# Reading a Mixed Surface: A Small Helical Binder on SMI1

How does a small protein hold on to a surface that is greasy and acidic at once? The target is a cell wall assembly regulator, SMI1, from Pseudomonadota. Its site combines a helix bearing both acidic and oily side chains with loops that offer aromatic rings, exposed backbone and more acid. Each binder position therefore poses a question: charge, polarity or bulk?

Everything here, structures and binding effects alike, is computed, not measured in a laboratory.

Target sequence: MKQQWERLEAWLKANNPALLADLNPPATDAEIRELEQKLGVTLPADYVACLKVHNGQKGGSDWLFSGSEFLSSRRILDEWAIWKDLLDGGDFDGAAAESGAGIQPVWWSPKWIPFTYNGAGDHLCLDLDPATGGRSGQVITLWHDDGARKKKADSFAQWFAEFVDKTV

Starting binder sequence: MRELREFLAILYLFVQEVIKEFMRYLYRRSPDDGVRRLLAEIERALLRELERLYILVMARMARRRRQ

Modelled complex:
């Protein structure tokens, strides 16, 4: 995690210093505990390590993840709460997902933790309750207007390494 | 139906920008940090409710496509 962030920060310093300055300070242990408590989950250690370098971005600059926002702990809760409220209101009842292998066949799950936001209701999520053949902590797509759910990586660390390799 | 989804997406992004610009206008005219914090909370609440409605509508349109 630290090595990948060193590569990314060097690249941002050279190519987009405003975005580097938009990154938040490290998440505290208290912020991580509060996030986990409110979500009702234990976050993967590799993702926690990422947040402990930077707790997302402020959002006043370009968005870090190829045009998608690097969500802070507060922004994660904000986005998750929208989906949770809709679930609790029965607003996904009868919706059929087209989930890929290893992903629960539901429209949304409270165990899908968003870590990006594209500005239009879509996320990449950490999947903390996979279906048979899936891996806990796997990165999946979440579309607000489509039932397709696809695995993008087996872990956050794998996804992040691929993102850094592609970016720098 | 594709045209309607595209219009709703454009409308959502437009309304989102209008809210952000109006809140930025108010933020610049704010007399102190207390008012700025309140305006930030109002903006978050407005954008959250807009997004919630958009996700709801689009999910319902997706259900119709499959039934």
């Amino acid at each position: 995690m630290k090595q990948q962030w060193e590569r990314l920060e060097a690249w941002l310093k050279a190519n987009n210093p405003a975005l580097l300055a938009d990154l938040n300070p490290p998440a505290t242990d208290a912020e991580i505990r509060e996030l986990e408590q409110k979500l009702g989950v234990t976050l993967p250690a590799d993702y926690v390590a990422c947040l402990k370098v930077h707790n997302g971005q402020k959002g006043g600059s370009d968005w870090l993840f190829s045009g998608s926002e690097f969500l802070s702990s507060r922004r994660i809760l904000d986005e998750w709460a929208i989906w949770k409220d809709l679930l609790d209101g029965g607003d996904f009842d009868g919706a059929a997902a087209e989930s890929g292998a290893g992903i629960q066949p539901v429209w949304w799950s409270p165990k899908w933790i968003p870590f990006t936001y594209n500005g239009a209701g879509d996320h990449l999520c950490l999947d903390l309750d996979p279906a048979t053949g899936g891996r806990s902590g796997q990165v999946i797509t979440l579309w607000h207007d489509d039932g397709a759910r696809k695995k993008k990586a087996d872990s956050f660390a794998q996804w992040f390494a691929e993102f850094v390799d592609k970016t720098v | 139906m594709r045209e309607l989804r595209e219009f709703l997406a454009i409308l959502y992004l437009f309304v989102q920008e209008v809210i952000k610009e109006f809140m930025r206008y108010l933020y610049r005219r704010s007399p102190d940090d207390g008012v700025r914090r309140l305006l930030a909370e109002i903006e978050r609440a407005l954008l959250r409710e807009l997004e919630r409605l958009y996700i709801l509508v689009m999910a319902r349109m997706a259900r119709r496509r499959r039934q």

The binder has 67 residues. Its helix 2 supplies most of the contacts, while helix 1 lies near the target's Tyr117 and Gly119. On the target, Asp78, Glu79, Ile82 and Leu86 share a helix; Asp91 to Ala96 form a loop. Each mutant is compared with the baseline, the best design so far.

## The target helix and its acidic edge

The first mutant carries R44W, on binder helix 2. The calculation finds it neutral, so the baseline stays. Arg44 sits close to the target's Arg74, a like charge. Trp44 instead packs on Asp78 and hydrogen-bonds to it, but binder Arg48 loses its salt bridge with that same aspartate. Gain and loss plausibly cancel.

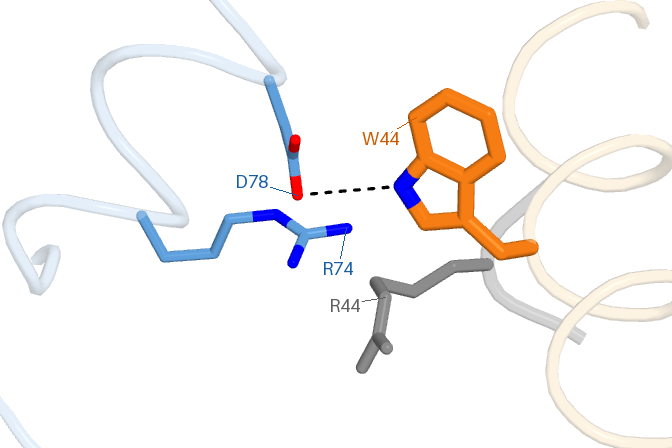
Close-up of R44W: old side chain gray, new one orange, target residues Arg74 and Asp78 blue. The close-ups each come from a single predicted structure, whose polar contacts are dashed; only those that persist from model to model count as bonds in the text.

Next comes L56M, further along helix 2. This swap is favored by the calculation and joins the baseline. Both leucine and methionine pack on the target's Leu86 and Asp91, so the local contacts hardly explain the gain. Elsewhere, binder Arg63 picks up a hydrogen bond to the backbone of Asp91.

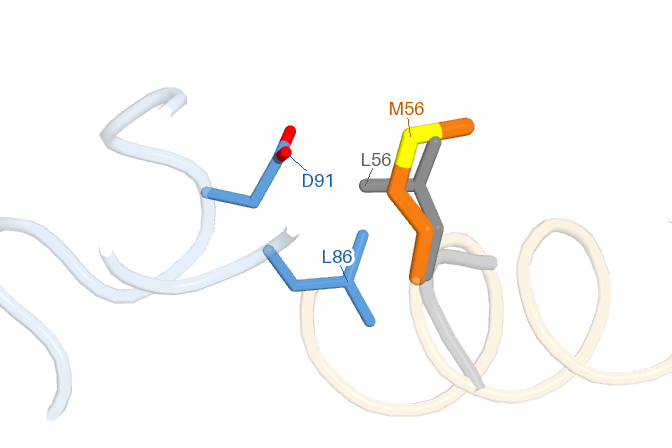
Close-up of L56M with the target's Leu86 and Asp91.

The following mutant combines E51V and R63Y. It ranks far worse by prediction and is dropped. In the baseline, Glu51 packs on the target's Ile82 and Tyr117 despite the nearby like charge of Glu79, while Arg63 hydrogen-bonds to the backbone of Asp91 and Asp93. The model cannot place the mutant reliably, so there are no new contacts to interpret. Losing a positive charge beside the acidic loop may hurt, but the two swaps cannot be separated.

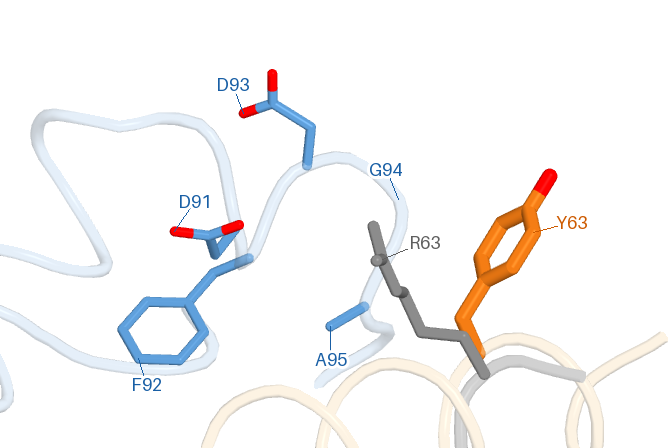
Close-up of R63Y with the target's Asp91, Phe92, Asp93, Gly94 and Ala95.

R48Q changes a helix 2 residue facing the target helix. It is predicted to be tolerated, with no real change in rank, and the baseline keeps Arg48. Arginine packs on the target's Ile82; glutamine packs there and on Asp78. Retained packing may be why removing the charge costs so little.

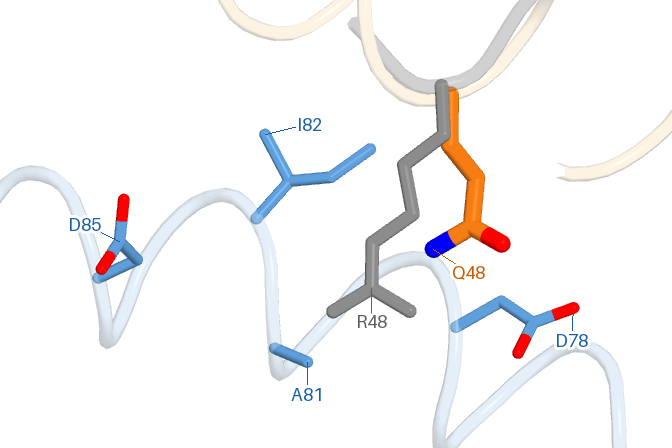
Close-up of R48Q with the target's Asp78, Ala81, Ile82 and Asp85.

## The aromatic pocket and the histidine

Two swaps arrive together: Q16K on helix 1 and A59I on helix 2. The predicted effect is positive, and both enter the baseline. Gln16 only grazes the target's Tyr117 and Gly119, whereas Lys16 hydrogen-bonds to Tyr117 and to the backbone of Gly119. Ala59 packs on Phe92; the larger Ile59 reaches Trp107 as well. Binder Arg5 also gains a salt bridge with Asp145, and Glu51 a hydrogen bond to Tyr117. Added oily surface beside aromatic rings is a sensible contributor, though the pair shares the credit.

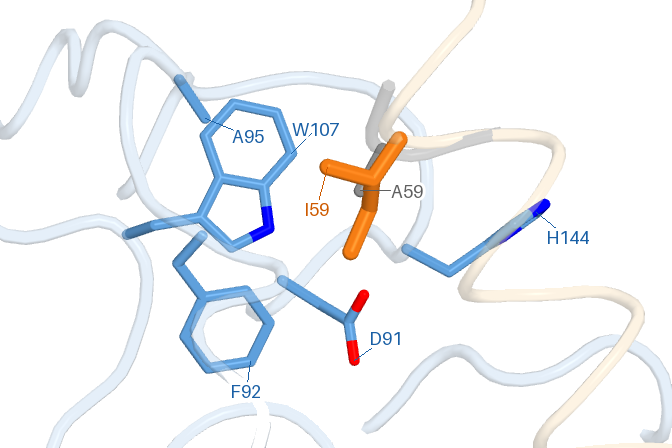
Close-up of A59I with the target's Asp91, Phe92, Ala95, Trp107 and His144.

I55W enlarges a helix 2 side chain. The mutant is much less likely to bind, by the model, and the baseline is unchanged. Ile55 packs on the target's Trp83, Leu86 and His144. With tryptophan the modelled complex loses its dependable arrangement; the likeliest reason is that the bulky ring does not fit where isoleucine does.

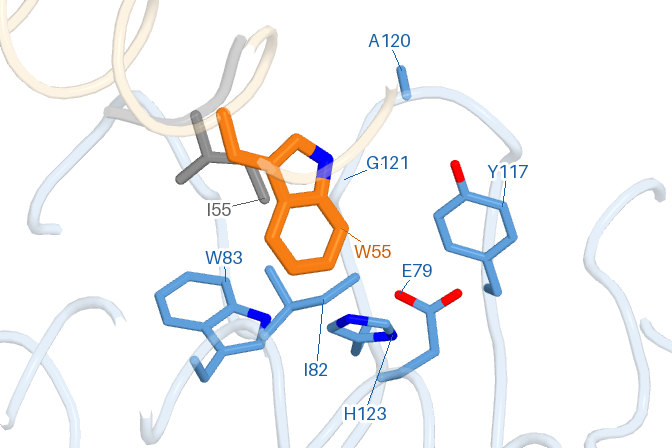
Close-up of I55W with the target's Glu79, Ile82, Trp83, Tyr117, Ala120, Gly121 and His123.

Y54F and R66F, both on helix 2, are tested as a pair. The calculation disfavors them, and neither is kept. Phe54 still packs on the target's His144 but loses tyrosine's hydrogen bond to it. Arg66 packs on Ala96 and pairs with Glu98; Phe66 makes no lasting contact. A new salt bridge between binder Arg48 and Asp85 does not rescue the mutant. Lost polar contacts fit the decline, but its division between the swaps is unknown.

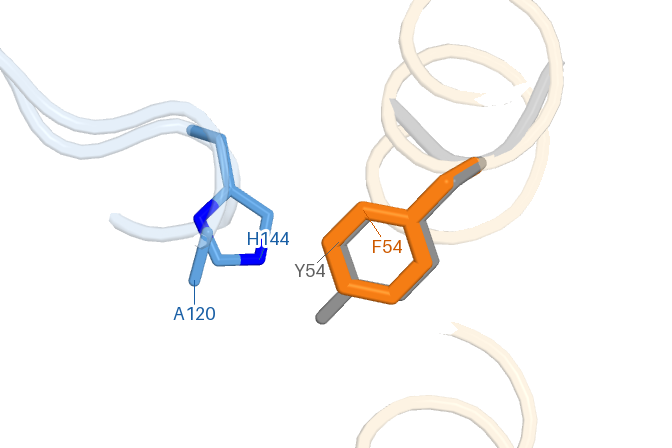
Close-up of Y54F with the target's Ala120 and His144.

## Helix 1 and the centre of the interface

K16E reverses a charge on helix 1. It ranks level with the baseline, which retains Lys16. The lysine's hydrogen bonds to the target's Tyr117 and the Gly119 backbone disappear, and Glu16 merely brushes Gly119. Those bonds seem to add little to the predicted binding.

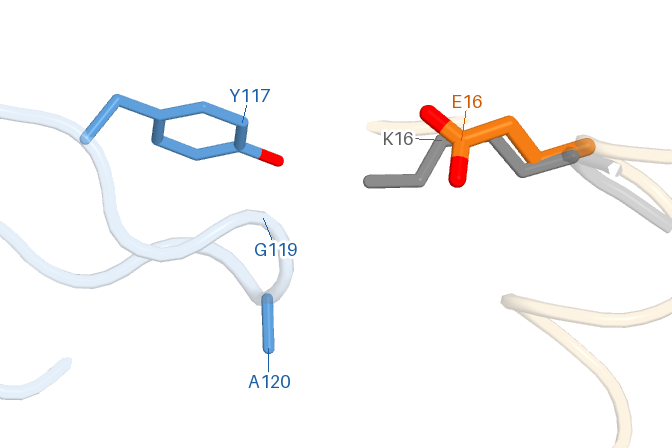
Close-up of K16E with the target's Tyr117, Gly119 and Ala120.

R48M returns to the position facing the target helix. This mutant ranks better in the calculation, and methionine becomes part of the baseline. Arg48 has a salt bridge with the target's Asp78 and packs on Ile82. Met48 gives up the charge pair but packs on both residues. An oily side chain probably suits Ile82 better than a charged one, which is compatible with polar glutamine being merely neutral here.

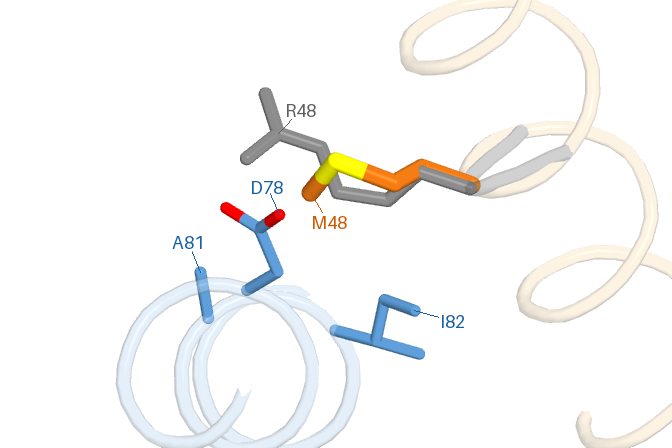
Close-up of R48M with the target's Asp78, Ala81 and Ile82.

E51I tests the central position of helix 2 by itself. It is predicted to be severely damaging, and Glu51 stays. Although it sits near the target's like-charged Glu79, this glutamate packs on Ile82 and Tyr117 and hydrogen-bonds to Tyr117. The isoleucine mutant has no trustworthy modelled placement. Isoleucine's side chain cannot replace that hydrogen bond, a plausible part of the loss.

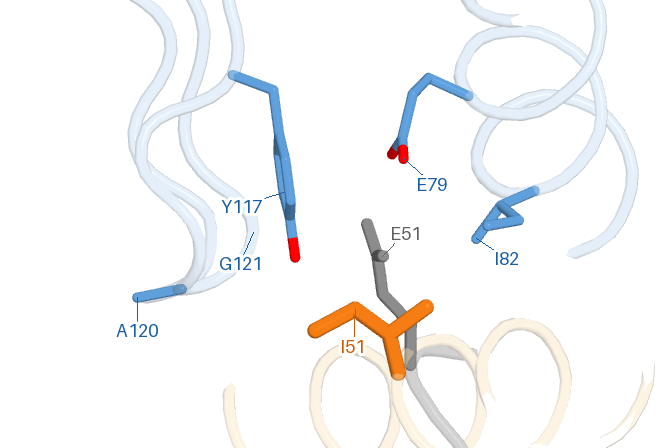
Close-up of E51I with the target's Glu79, Ile82, Tyr117, Ala120 and Gly121.

## The acidic loop and its backbone

R63K and R66Q change two neighbours on the loop-facing stretch of helix 2. Together they are predicted to be advantageous, and both are carried forward. Lys63 keeps a positive charge, hydrogen-bonds to the backbone of the target's Asp91 and Asp93, and packs on Phe92, Gly94 and Ala95. Gln66 trades arginine's salt bridge with Glu98 for a hydrogen bond to the backbone of Ala96, still packing on that alanine. Better use of exposed backbone may help, but the gain belongs to the pair.

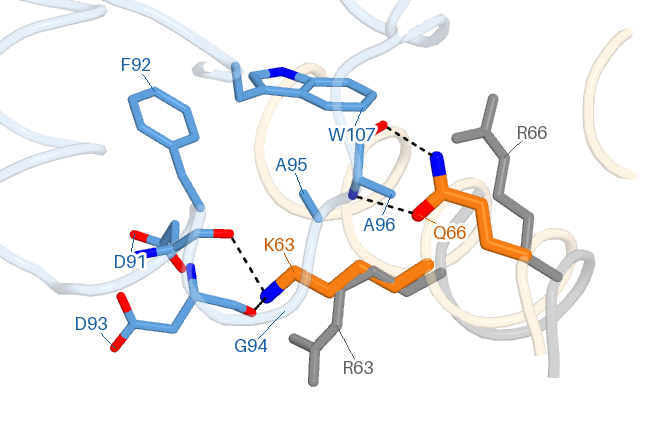
Close-up of R63K and R66Q with the target's Asp91, Phe92, Asp93, Gly94, Ala95, Ala96 and Trp107.

M56R places a charge opposite the same loop. The computed effect is neutral, so Met56 remains. Arg56 gains a salt bridge with the target's Asp91 but no longer packs on Leu86, and binder Arg60 loses its own salt bridge with Asp91. One charge contact appears to replace another.

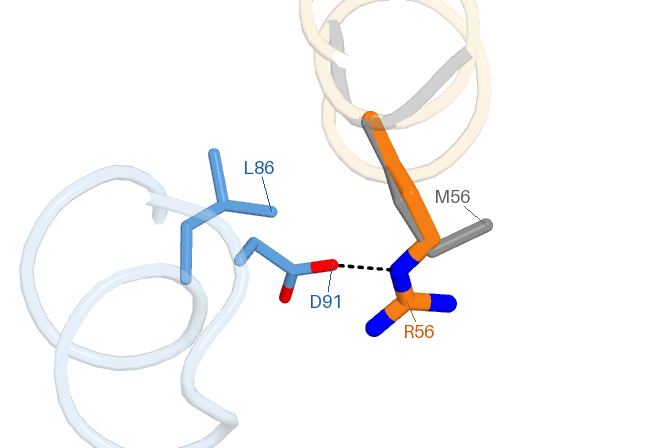
Close-up of M56R with the target's Leu86 and Asp91.

E51R and R52A alter adjacent helix 2 residues. The mutant ranks far worse by prediction, leaving the baseline intact. Arg51 forms a salt bridge with the target's Glu79 and keeps the contacts to Ile82 and Tyr117. Ala52, however, scarcely reaches Ile82 and Leu86, where Arg52 packs. Binder Tyr12 and Lys16 also lose their hydrogen bonds on the target. Lost packing by the shortened residue 52 may matter, but the pair cannot be untangled.

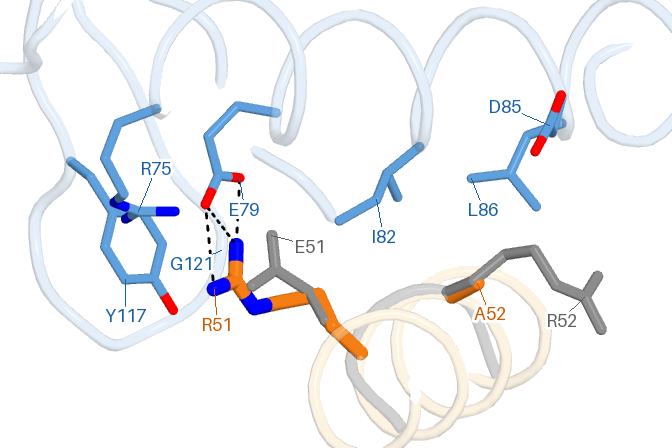
Close-up of E51R and R52A with the target's Arg75, Glu79, Ile82, Asp85, Leu86, Tyr117 and Gly121.

## The periphery and the Tyr117 contact

A9E on helix 1 is paired with M58T on helix 2. The calculation sees no meaningful change, and neither swap is adopted. Ala9 makes no stable target contact; Glu9 just grazes Ala120. Met58 packs on the target's His144 and Asp145, while the smaller Thr58 keeps only His144. That lost contact seems affordable in this combination.

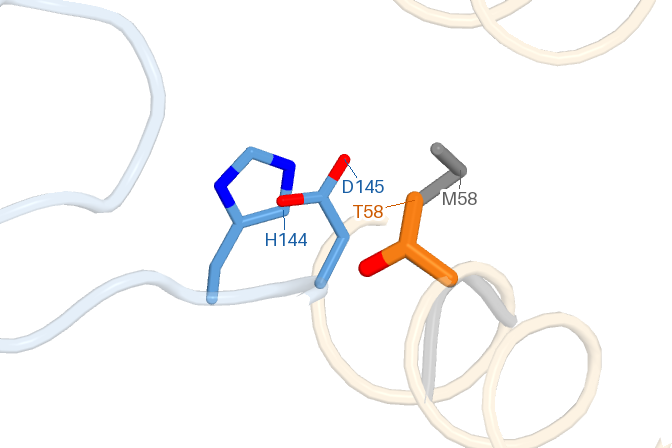
Close-up of M58T with the target's His144 and Asp145.

E17A removes a charge from helix 1. It is tolerated by the model, with rank essentially unchanged, and Glu17 stays. Neither side chain holds a target contact, which fits the flat result.

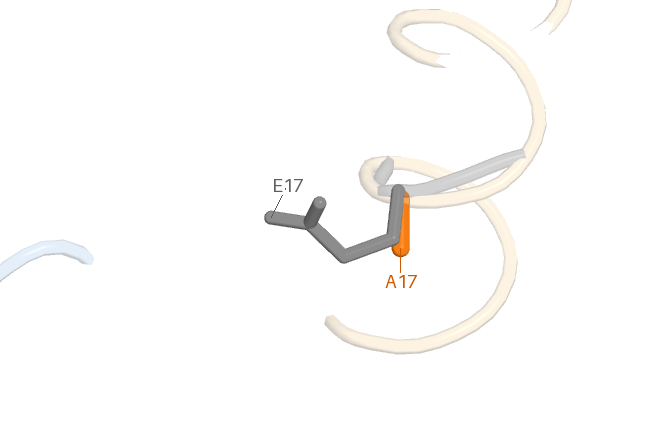
Close-up of E17A, where no target residue is close enough to be drawn.

E51Y and K63E alter the centre and the loop-facing end of helix 2. The predicted effect is strongly negative, and both are rejected. The baseline's Glu51 contacts and Lys63 backbone hydrogen bonds have no readable replacement, because the model settles on no reliable complex. Glu63 would put negative charge near the target's Asp91 and Asp93, a likely source of repulsion, but Tyr51 may be equally to blame.

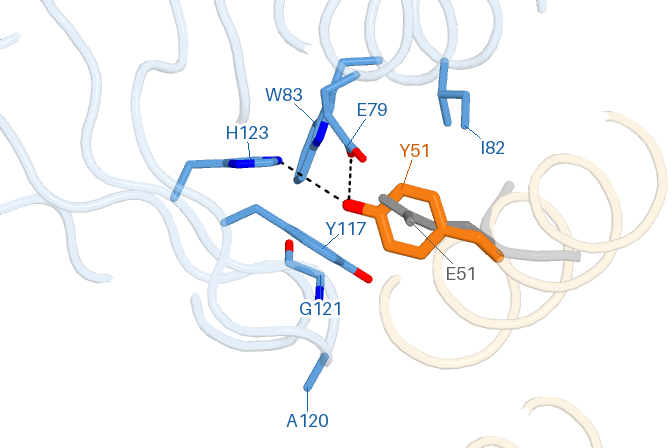
Close-up of E51Y with the target's Glu79, Ile82, Trp83, Tyr117, Ala120, Gly121 and His123.

Y12F removes a hydroxyl group from helix 1. The mutant ranks about even with the baseline, and Tyr12 is retained. Its hydrogen bond to the target's Tyr117 is lost, while Phe12 packs on Ala120. Binder Arg60 also loses its salt bridge with Asp91. The new packing may offset the lost polar contacts.

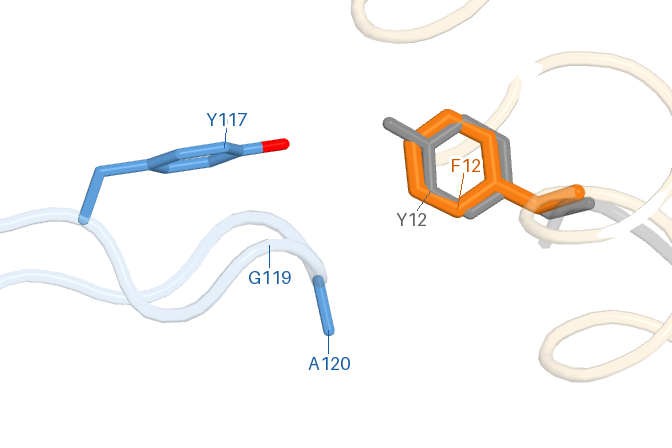
Close-up of Y12F with the target's Tyr117, Gly119 and Ala120.

## The finished interface

The overall best is the baseline carrying L56M, Q16K, A59I, R48M, R63K and R66Q. It is predicted to rank far better than the starting design, with a confidently modelled interface.

Final binder sequence: MRELREFLAILYLFVKEVIKEFMRYLYRRSPDDGVRRLLAEIERALLMELERLYIMVMIRMAKRRQQ

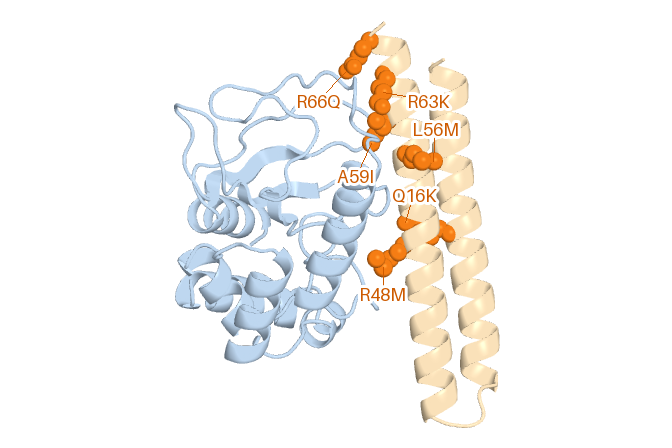
The whole final complex, target pale blue and binder pale orange, with side chains that differ from the start shown as orange spheres.

## What this target wants from a binder

The predictions favor a helix that matches oily side chains to the target's greasy patches and polar or positive ones to its acidic loop. Position 48 favors methionine against Ile82 and Asp78. Position 55 favors isoleucine; tryptophan is best avoided. Position 56 prefers methionine to leucine, although the contacts do not show why, and arginine brings no further gain. Isoleucine at 59 looks useful beside Phe92 and Trp107, though it was tested only with Q16K.

Position 51 is the most sensitive: keep glutamate. Isoleucine fails there alone, and valine, arginine and tyrosine fail in pairs. At 63, lysine suits the acidic loop's backbone, while tyrosine and glutamate appear only in failing pairs. Glutamine at 66 looks suitable, with its benefit shared with Lys63. Keeping Tyr54 and Arg52 is prudent, but neither has been tested alone.

Helix 1 is more forgiving: positions 12, 16 and 17 tolerate the single swaps tried. The broader lesson is that a new hydrogen bond or salt bridge does not guarantee better predicted binding; what it replaces matters too.